Shaping a minibinder for an Actinomycetes antitoxin

The site on this Actinomycetes antitoxin poses a problem of mixed chemistry: its largely helical surface interleaves leucines, alanines and a methionine with acidic and basic side chains. A binder has to cover the nonpolar patches while leaving the charges either a partner or access to water.

Target sequence: MVILVTMSETRSLAEAKAHLSELVARAGTEHERITVTVHGRPTAVLMAVEDLEALEETISVLSDPALLRALSEADAELARGEGEDQESLAAAMQARRATA

Starting minibinder, 93 residues: SAEAVEREKERLHGLIRKILIIAAHFGRISGNKAVEESAKSLKALFEESVREKPLTLAEHRRFYKQALYVLFSFSVETFRKLVESYITGKPIQ

Computed backbone of the complex, before any changes:
Amino acid sequence: MVILVTMSETRSLAEAKAHLSELVARAGTEHERITVTVHGRPTAVLMAVEDLEALEETISVLSDPALLRALSEADAELARGEGEDQESLAAAMQARRATA
Amino acid sequence: SAEAVEREKERLHGLIRKILIIAAHFGRISGNKAVEESAKSLKALFEESVREKPLTLAEHRRFYKQALYVLFSFSVETFRKLVESYITGKPIQ
């Protein structure tokens, strides 16, 4: 069983207000999601900007059938032992720098 | 045409960034350090290379293909399940 490892905690608005700097640091460095409650009702979420970006980009990929097909094709290529490795691309970029 | 080439470069630039952000994120939350590090390394290389001088269309295509390979270290089926788990908050299985 694979469990989603994104950590989540809940804080009242008063607690969030009192500890905002700490909670922002935890979201940014620990990738925690902090749910803020108002009168016991979940109302807002504090999360890292990059985690929100990843969520939005994931939705974009799931909405793009051509990209999903390209991912399938890439899998087949790798299974056949085809394709350039990342080290070769890195070497090419270093060589390009030397000729600039 | 030169305009079509530039539009394709911009399209690929966006896709490369998008795929590598996703690969790094799902590599991290799934505990797959190899995928996470490959995605971060490729993203850093891409950003550094673009900063140094504009990439050709062929160079964009090489980065795009590598980004797909990094993300596809998950199978397509596994990737879909990881995304479903992430969105719903439910464990895979």
């Amino acid at each position: 069983m694979v469990i989603l490892v994104t950590m989540s905690e809940t804080r009242s608005l008063a607690e969030a207000k009192a500890h905002l700097s700490e909670l922002v640091a935890r979201a940014g460095t620990e990738h925690e999601r902090i749910t803020v409650t108002v009168h016991g009702r979940p109302t807002a979420v504090l999360m890292a900007v990059e985690d929100l970006e990843a969520l939005e980009e994931t939705i974009s990929v799931l909405s793009d059938p051509a990209l999903l097909r390209a991912l399938s094709e890439a899998d087949a290529e790798l299974a056949r032992g085809e394709g350039e490795d990342q080290e070769s691309l890195a070497a090419a970029m270093q060589a390009r720098r030397a000729t600039a | 045409s030169a305009e079509a080439v530039e539009r394709e470069k911009e399209r690929l630039h966006g896709l490369i960034r998008k795929i590598l952000i996703i690969a790094a994120h799902f590599g991290r939350i799934s505990g797959n350090k190899a995928v996470e590090e490959s995605a971060k390394s490729l993203k850093a290389l891409f950003e550094e290379s673009v900063r140094e001088k504009p990439l050709t269309l062929a160079e964009h295509r090489r980065f795009y293909k590598q980004a797909l390979y990094v993300l596809f270290s998950f199978s397509v089926e596994t990737f879909r399940k990881l995304v479903e788990s992430y969105i719903t908050g439910k464990p895979i299985q």

All structures here are computed, and every effect on binding is an estimate that no experiment has checked. Each mutant is compared with the template, meaning the best design so far. Residues belong to the binder unless marked as the target's.

What does reversing a loop charge with K53D do? The edit is predicted to be neutral, and the template stays. K53 rests against target R96, putting two positive charges close together, and hydrogen bonds to it through the backbone. Aspartate removes that repulsion but hardly reaches the arginine, so the relief may be offset by lost contact.

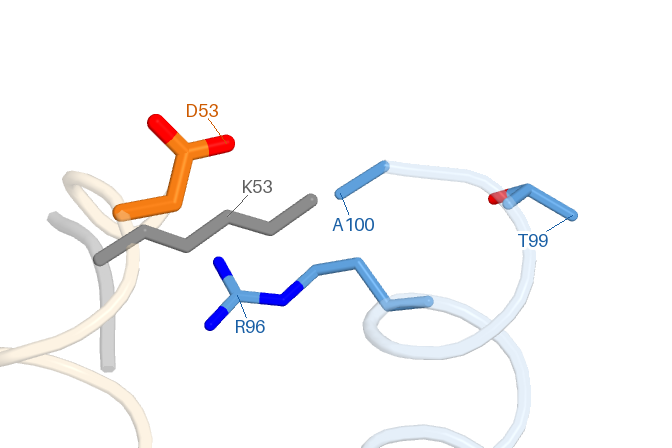
K53D is shown near target R96, T99 and A100, with the old side chain gray, the new one orange and target residues blue. Each close-up shows one of several predicted models, with close polar atoms joined by dashes; the text counts only contacts that most of the models share.

How does F63A + Q66R fare in helix 3? This pair is also predicted to be neutral and is set aside. Alanine gives up most of the ring's packing against target L89 and M93. Arginine keeps glutamine's hydrogen bond to the backbone of target E84 and lies along target D85, Q86 and L89. One edit could be masking the other.

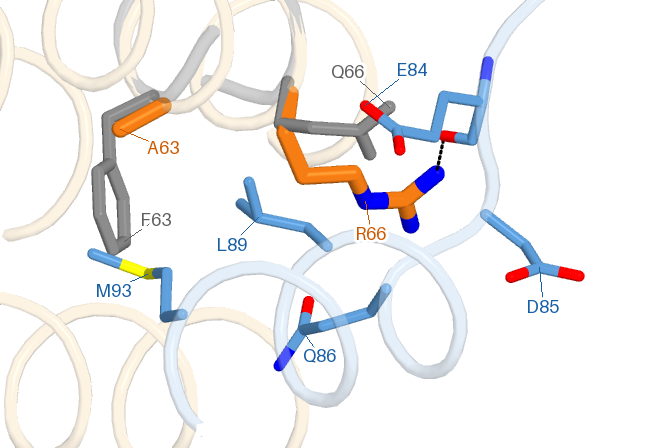
F63A + Q66R is shown with target E84, D85, Q86, L89 and M93.

What about E59W, in the same helix? It is predicted to be beneficial, and this mutant becomes the template. Glutamate touches target M93 and forms a salt bridge with target R96, whereas tryptophan spreads across target A92, M93 and R96. Covering that patch with a broad ring seems to be worth more than the charge pair.

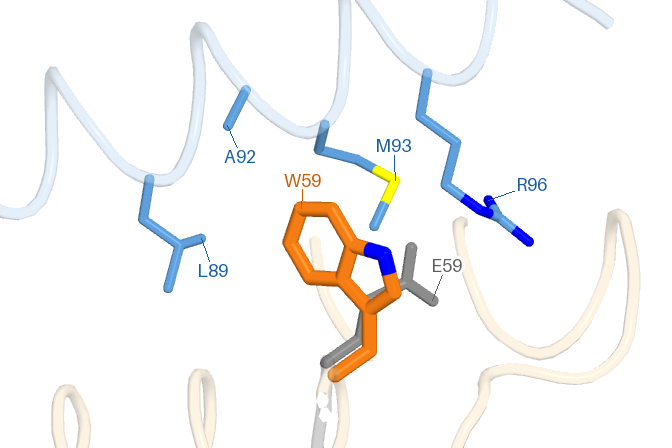
E59W is shown with target L89, A92, M93 and R96.

What follows from S49A + F79R? The combination is predicted to be deleterious and is dropped. Position 49 in helix 2 meets target M93 either way. In helix 4, F79 grazes target T58 and L62, while arginine just reaches target L71. An unpaired charge among leucines may be costly, though neither edit is tested alone.

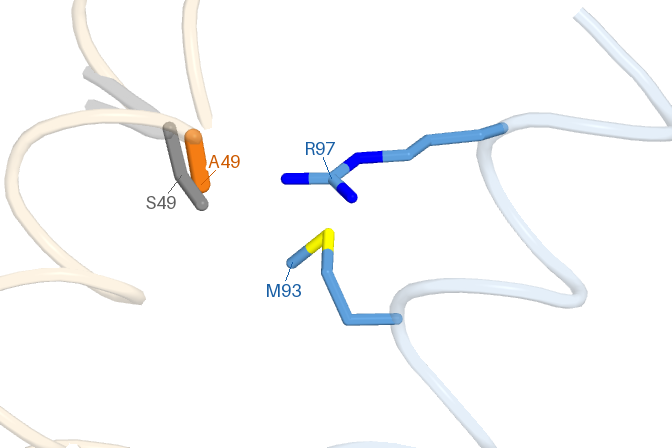
S49A is shown with target M93 and R97.

Does S38A in helix 2 make a difference? The prediction is neutral, so serine stays. Both residues hydrogen bond to target Q86 through their own backbone, an interaction that needs no side-chain hydroxyl.

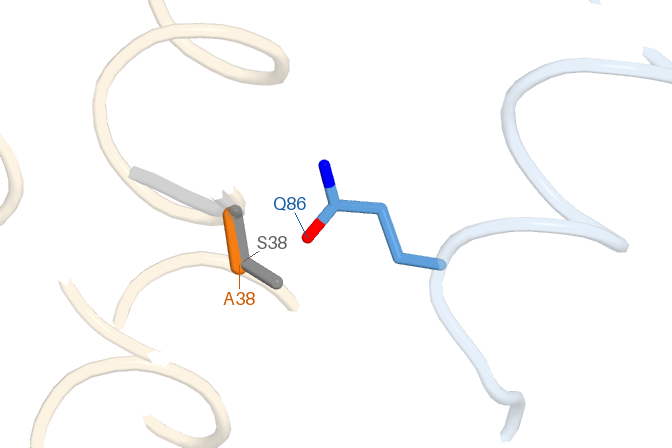
S38A is shown beside target Q86.

How does the interface respond to Q66Y? This helix 3 edit is predicted to be deleterious and is not kept. Glutamine lies against target Q86 and L89. Tyrosine retains those contacts and adds hydrogen bonds to the backbone of target E84, D85 and Q86, while L42 loses touch with target Q86. The richer contacts do not explain the decline.

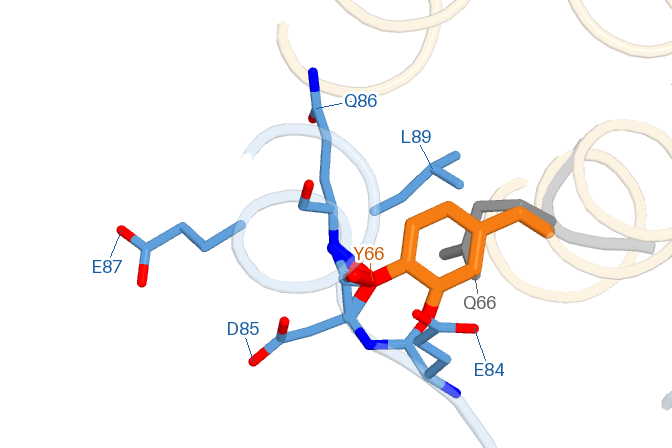
Q66Y is shown with target E84, D85, Q86, E87 and L89.

What is the effect of R28N in helix 1? The mutant is predicted to be deleterious, so arginine remains. R28 leans on target H31, hydrogen bonds to it and pairs with target D51. The shorter, uncharged asparagine keeps only the hydrogen bond, which suggests that reach and positive charge matter here.

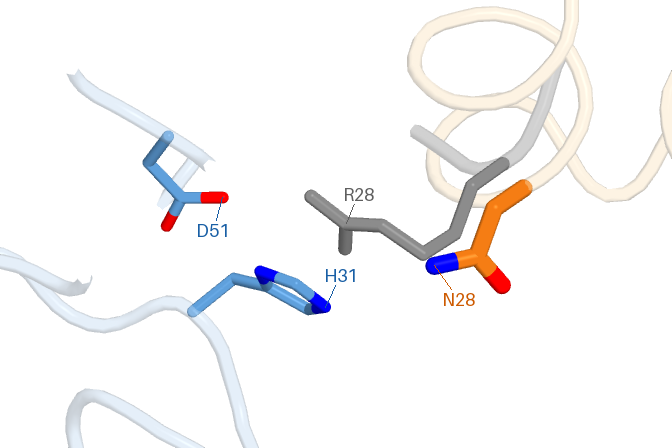
R28N is shown with target H31 and D51.

Where does W59S + Y64M lead? These helix 3 edits are together predicted to be deleterious, and the template holds. Serine leaves target A92, M93 and R96 largely without the cover that tryptophan gives, and methionine only brushes target L67, where tyrosine packs. Lost nonpolar contact is the likely cause, but its share at each position is unknown.

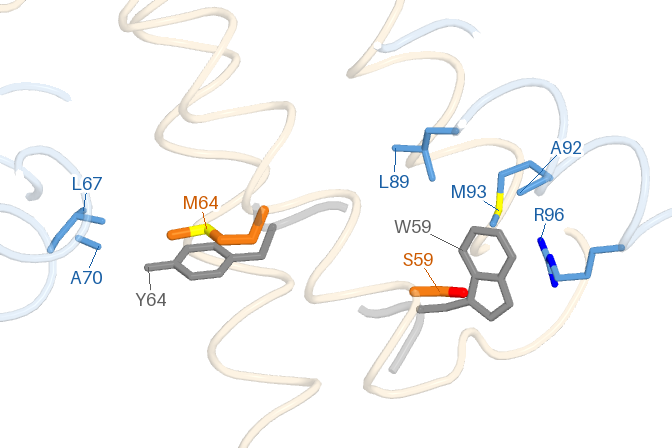
W59S + Y64M is shown with target L67, A70, L89, A92, M93 and R96.

What happens with K53G + F79M? The predicted effect is neutral, and neither edit is retained. Glycine in the loop removes both the contact and the charge repulsion with target R96. Methionine settles against target L62, which phenylalanine only skims, plausibly because one nonpolar side chain can stand in for another here.

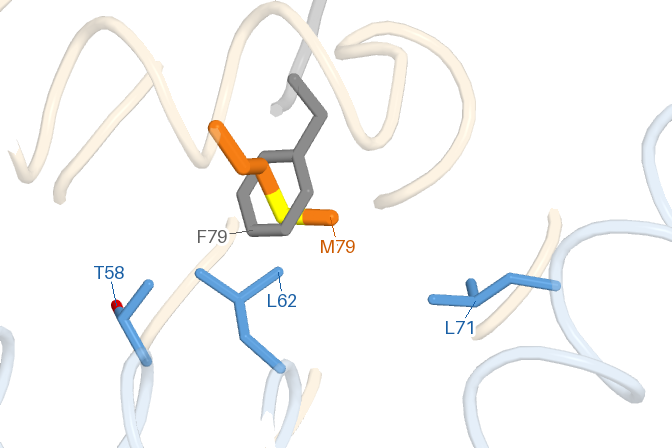
F79M is shown with target T58, L62 and L71.

How does F72A in helix 3 compare? It is predicted to be beneficial and enters the template. Phenylalanine contacts target L71 and D75, while alanine sits against target A74 and D75. Elsewhere, I19 now reaches target L67. Removing a bulky ring may let the helices settle together more comfortably.

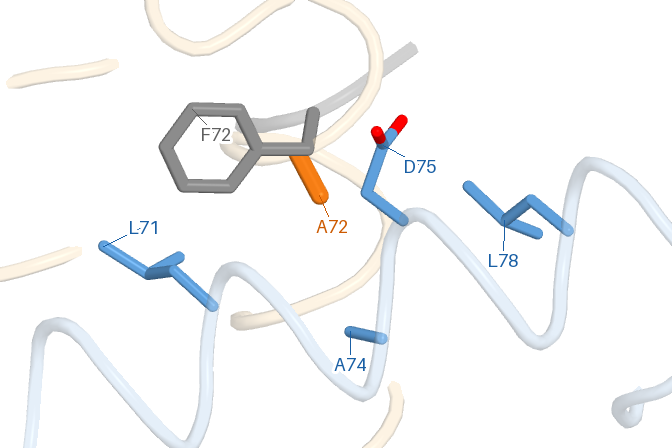
F72A is shown with target L71, A74, D75 and L78.

What does K65T change? This helix 3 edit is predicted to be neutral, leaving the template as it is. Lysine forms a salt bridge with target E77, and threonine makes no lasting contact. The bridge appears dispensable, as charge pairs often are when water competes for them.

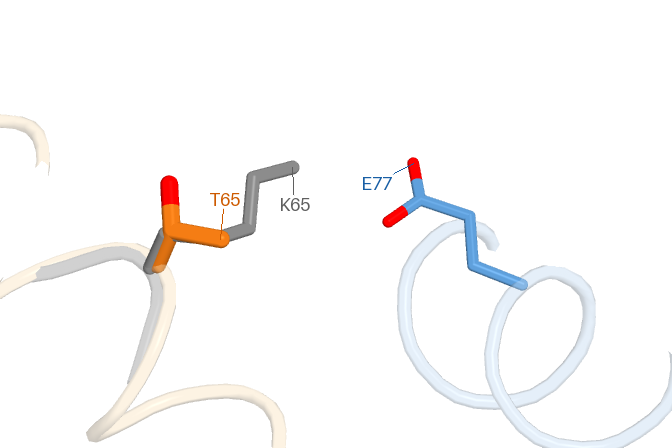
K65T is shown beside target E77.

And E52D, in helix 2? Again the prediction is neutral, and glutamate stays. E52 lies against target R97 and pairs with its charge, while the shorter aspartate scarcely reaches it. Either this bridge adds little, or new contacts elsewhere, near the target's N terminus, make up for it.

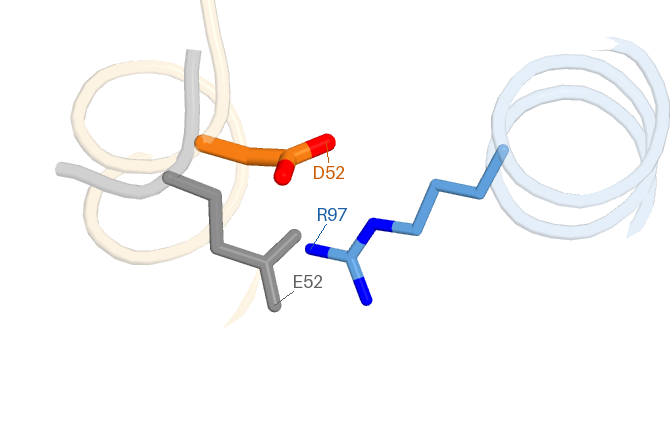
E52D is shown beside target R97.

What comes of H25F in helix 1? The edit is predicted to be beneficial and is carried forward. Both rings rest on target D51 and A54, so the partners alone do not explain the gain. A less polar side chain may suit the alanine's methyl group better, although contacts made by V76 and Y86 also shift.

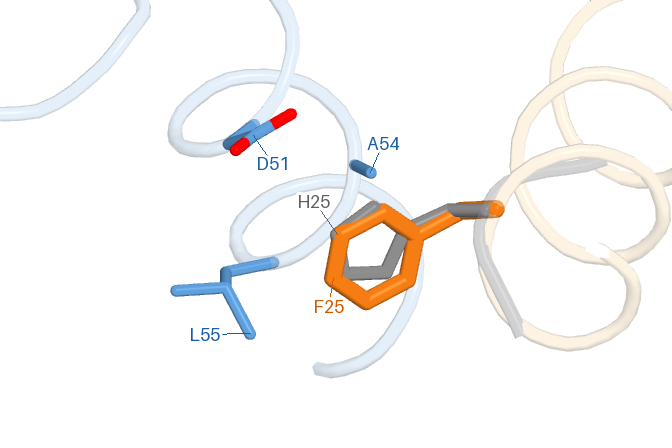
H25F is shown with target D51, A54 and L55.

How does helix 4 take V76Q? The mutant is predicted to be neutral, so valine is kept. Valine touches target L71 and D75, with a backbone hydrogen bond to the latter. Glutamine instead bonds to the backbone of target L68, apparently an even trade.

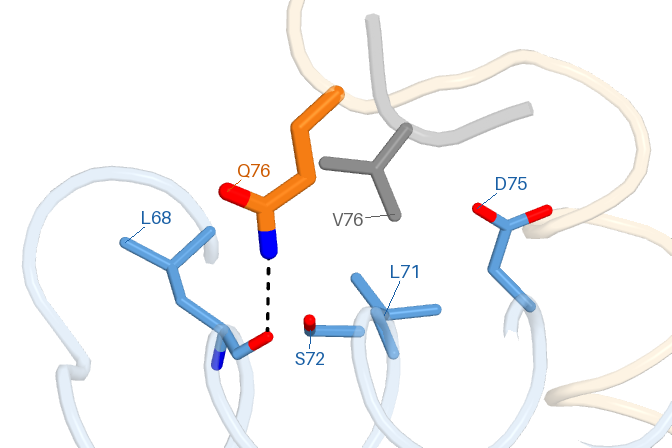
V76Q is shown with target L68, L71, S72 and D75.

What does I22A + F25L do in helix 1? Predicted to be beneficial, the pair joins the template. Isoleucine spans target E57, T58 and V61, of which alanine keeps only the threonine. Leucine stays on target A54 but leaves target D51. Meanwhile I21 gains target E57, and F79 closes on target T58 and L62. Smaller side chains may let their neighbors fit better, but neither edit can be credited alone.

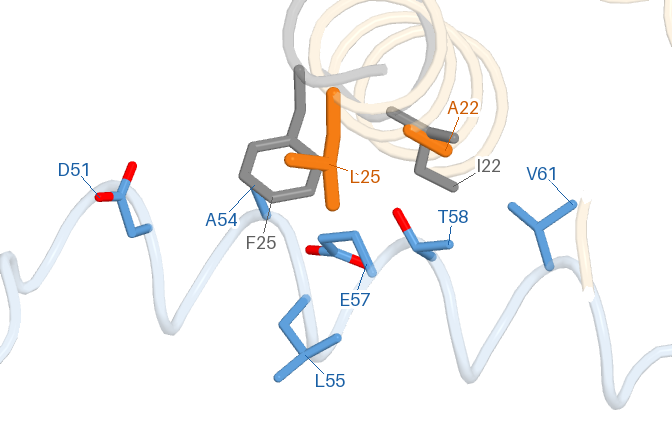
I22A + F25L is shown with target D51, A54, L55, E57, T58 and V61.

How does I19Y + I87E turn out? It is predicted to be strongly deleterious and is discarded. Tyrosine in helix 1 keeps the contact with target L67 and adds target V61. In helix 4, glutamate loses both isoleucine's packing against target L55 and its backbone hydrogen bond to target R33. The salt bridges from R17 to target E53 and E57 also vanish. A charge replacing a nonpolar contact is a plausible cause, though crowding by tyrosine could contribute.

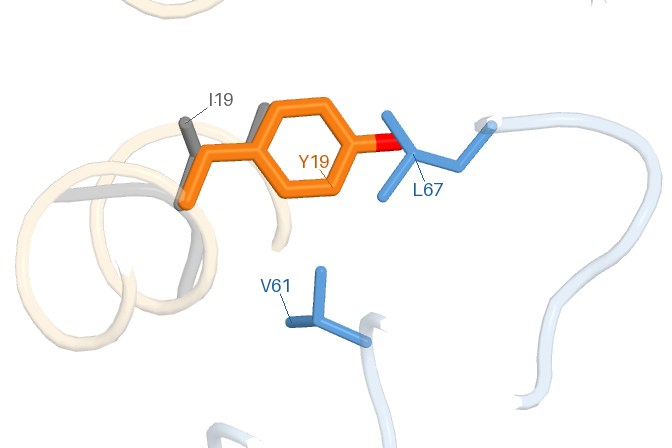
I19Y is shown with target V61 and L67.

What is the result of F79Y in helix 4? It is predicted to be neutral, and phenylalanine stays. Tyrosine preserves the contacts with target T58 and L62 and extends to target V61. Taken with the methionine and arginine mutants, this suggests that the position accepts various large, uncharged side chains.

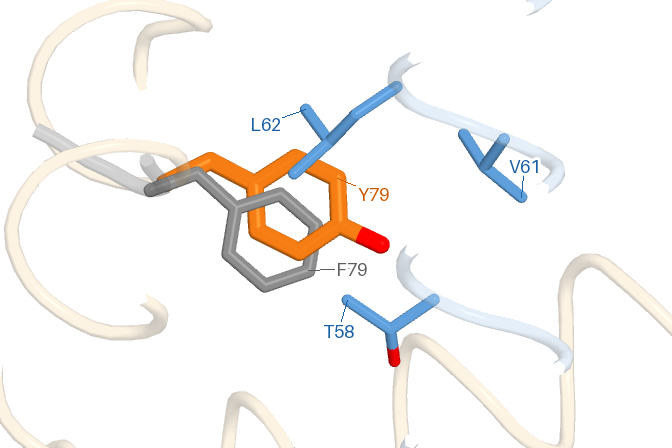
F79Y is shown with target T58, V61 and L62.

What does I21H bring to helix 1? The edit is predicted to be deleterious, so isoleucine remains. Both residues contact target A54 and E57. Histidine also touches target E53 and hydrogen bonds to target E57 and the backbone of target E50, but R17 loses its bridge to target E53. The new bonds may not repay that loss and the cost of burying a polar ring.

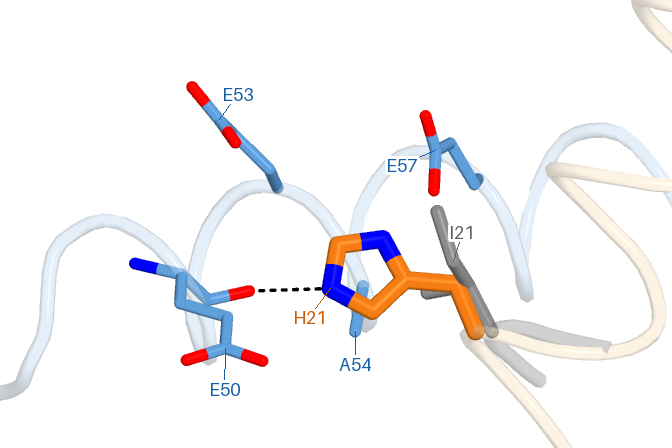
I21H is shown with target E50, E53, A54 and E57.

The best design overall is the template reached with I22A + F25L. It differs from the start by I22A + H25L + E59W + F72A, a set predicted to be strongly beneficial, and its interface is modeled with confidence.

Its sequence: SAEAVEREKERLHGLIRKILIAAALFGRISGNKAVEESAKSLKALFEESVREKPLTLAWHRRFYKQALYVLASFSVETFRKLVESYITGKPIQ

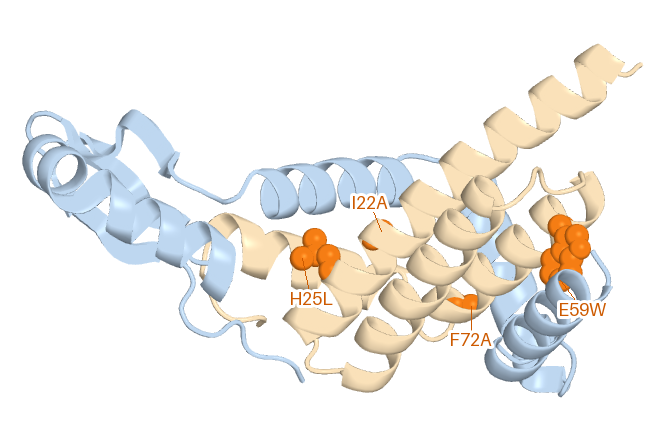
The whole final complex is shown with the target pale blue, the binder pale orange and the side chains that differ from the start as orange spheres.

For this target, the predictions favor nonpolar side chains sized to their place. Position 59 does best with a broad aromatic ring over target A92, M93 and R96, whereas position 72 prefers alanine against target A74 and D75. Along helix 1, they favor isoleucine at 21 and the pairing of alanine at 22 with leucine at 25, covering target A54, E57 and T58, with arginine at 28 reaching target D51. Evidence drawn partly from paired edits supports a large, uncharged residue at 79 near target L62, and isoleucines at 19 and 87 against target L67 and L55, respectively.

The salt bridges from positions 52 and 65 appear optional, and positions 38, 53 and 76 tolerate the replacements tried. The predictions argue against tyrosine at 66, histidine at 21 and asparagine at 28, and, less certainly, against serine at 59 or a charge at 79 or 87. Extra hydrogen bonds alone are a poor guide to predicted binding on this surface.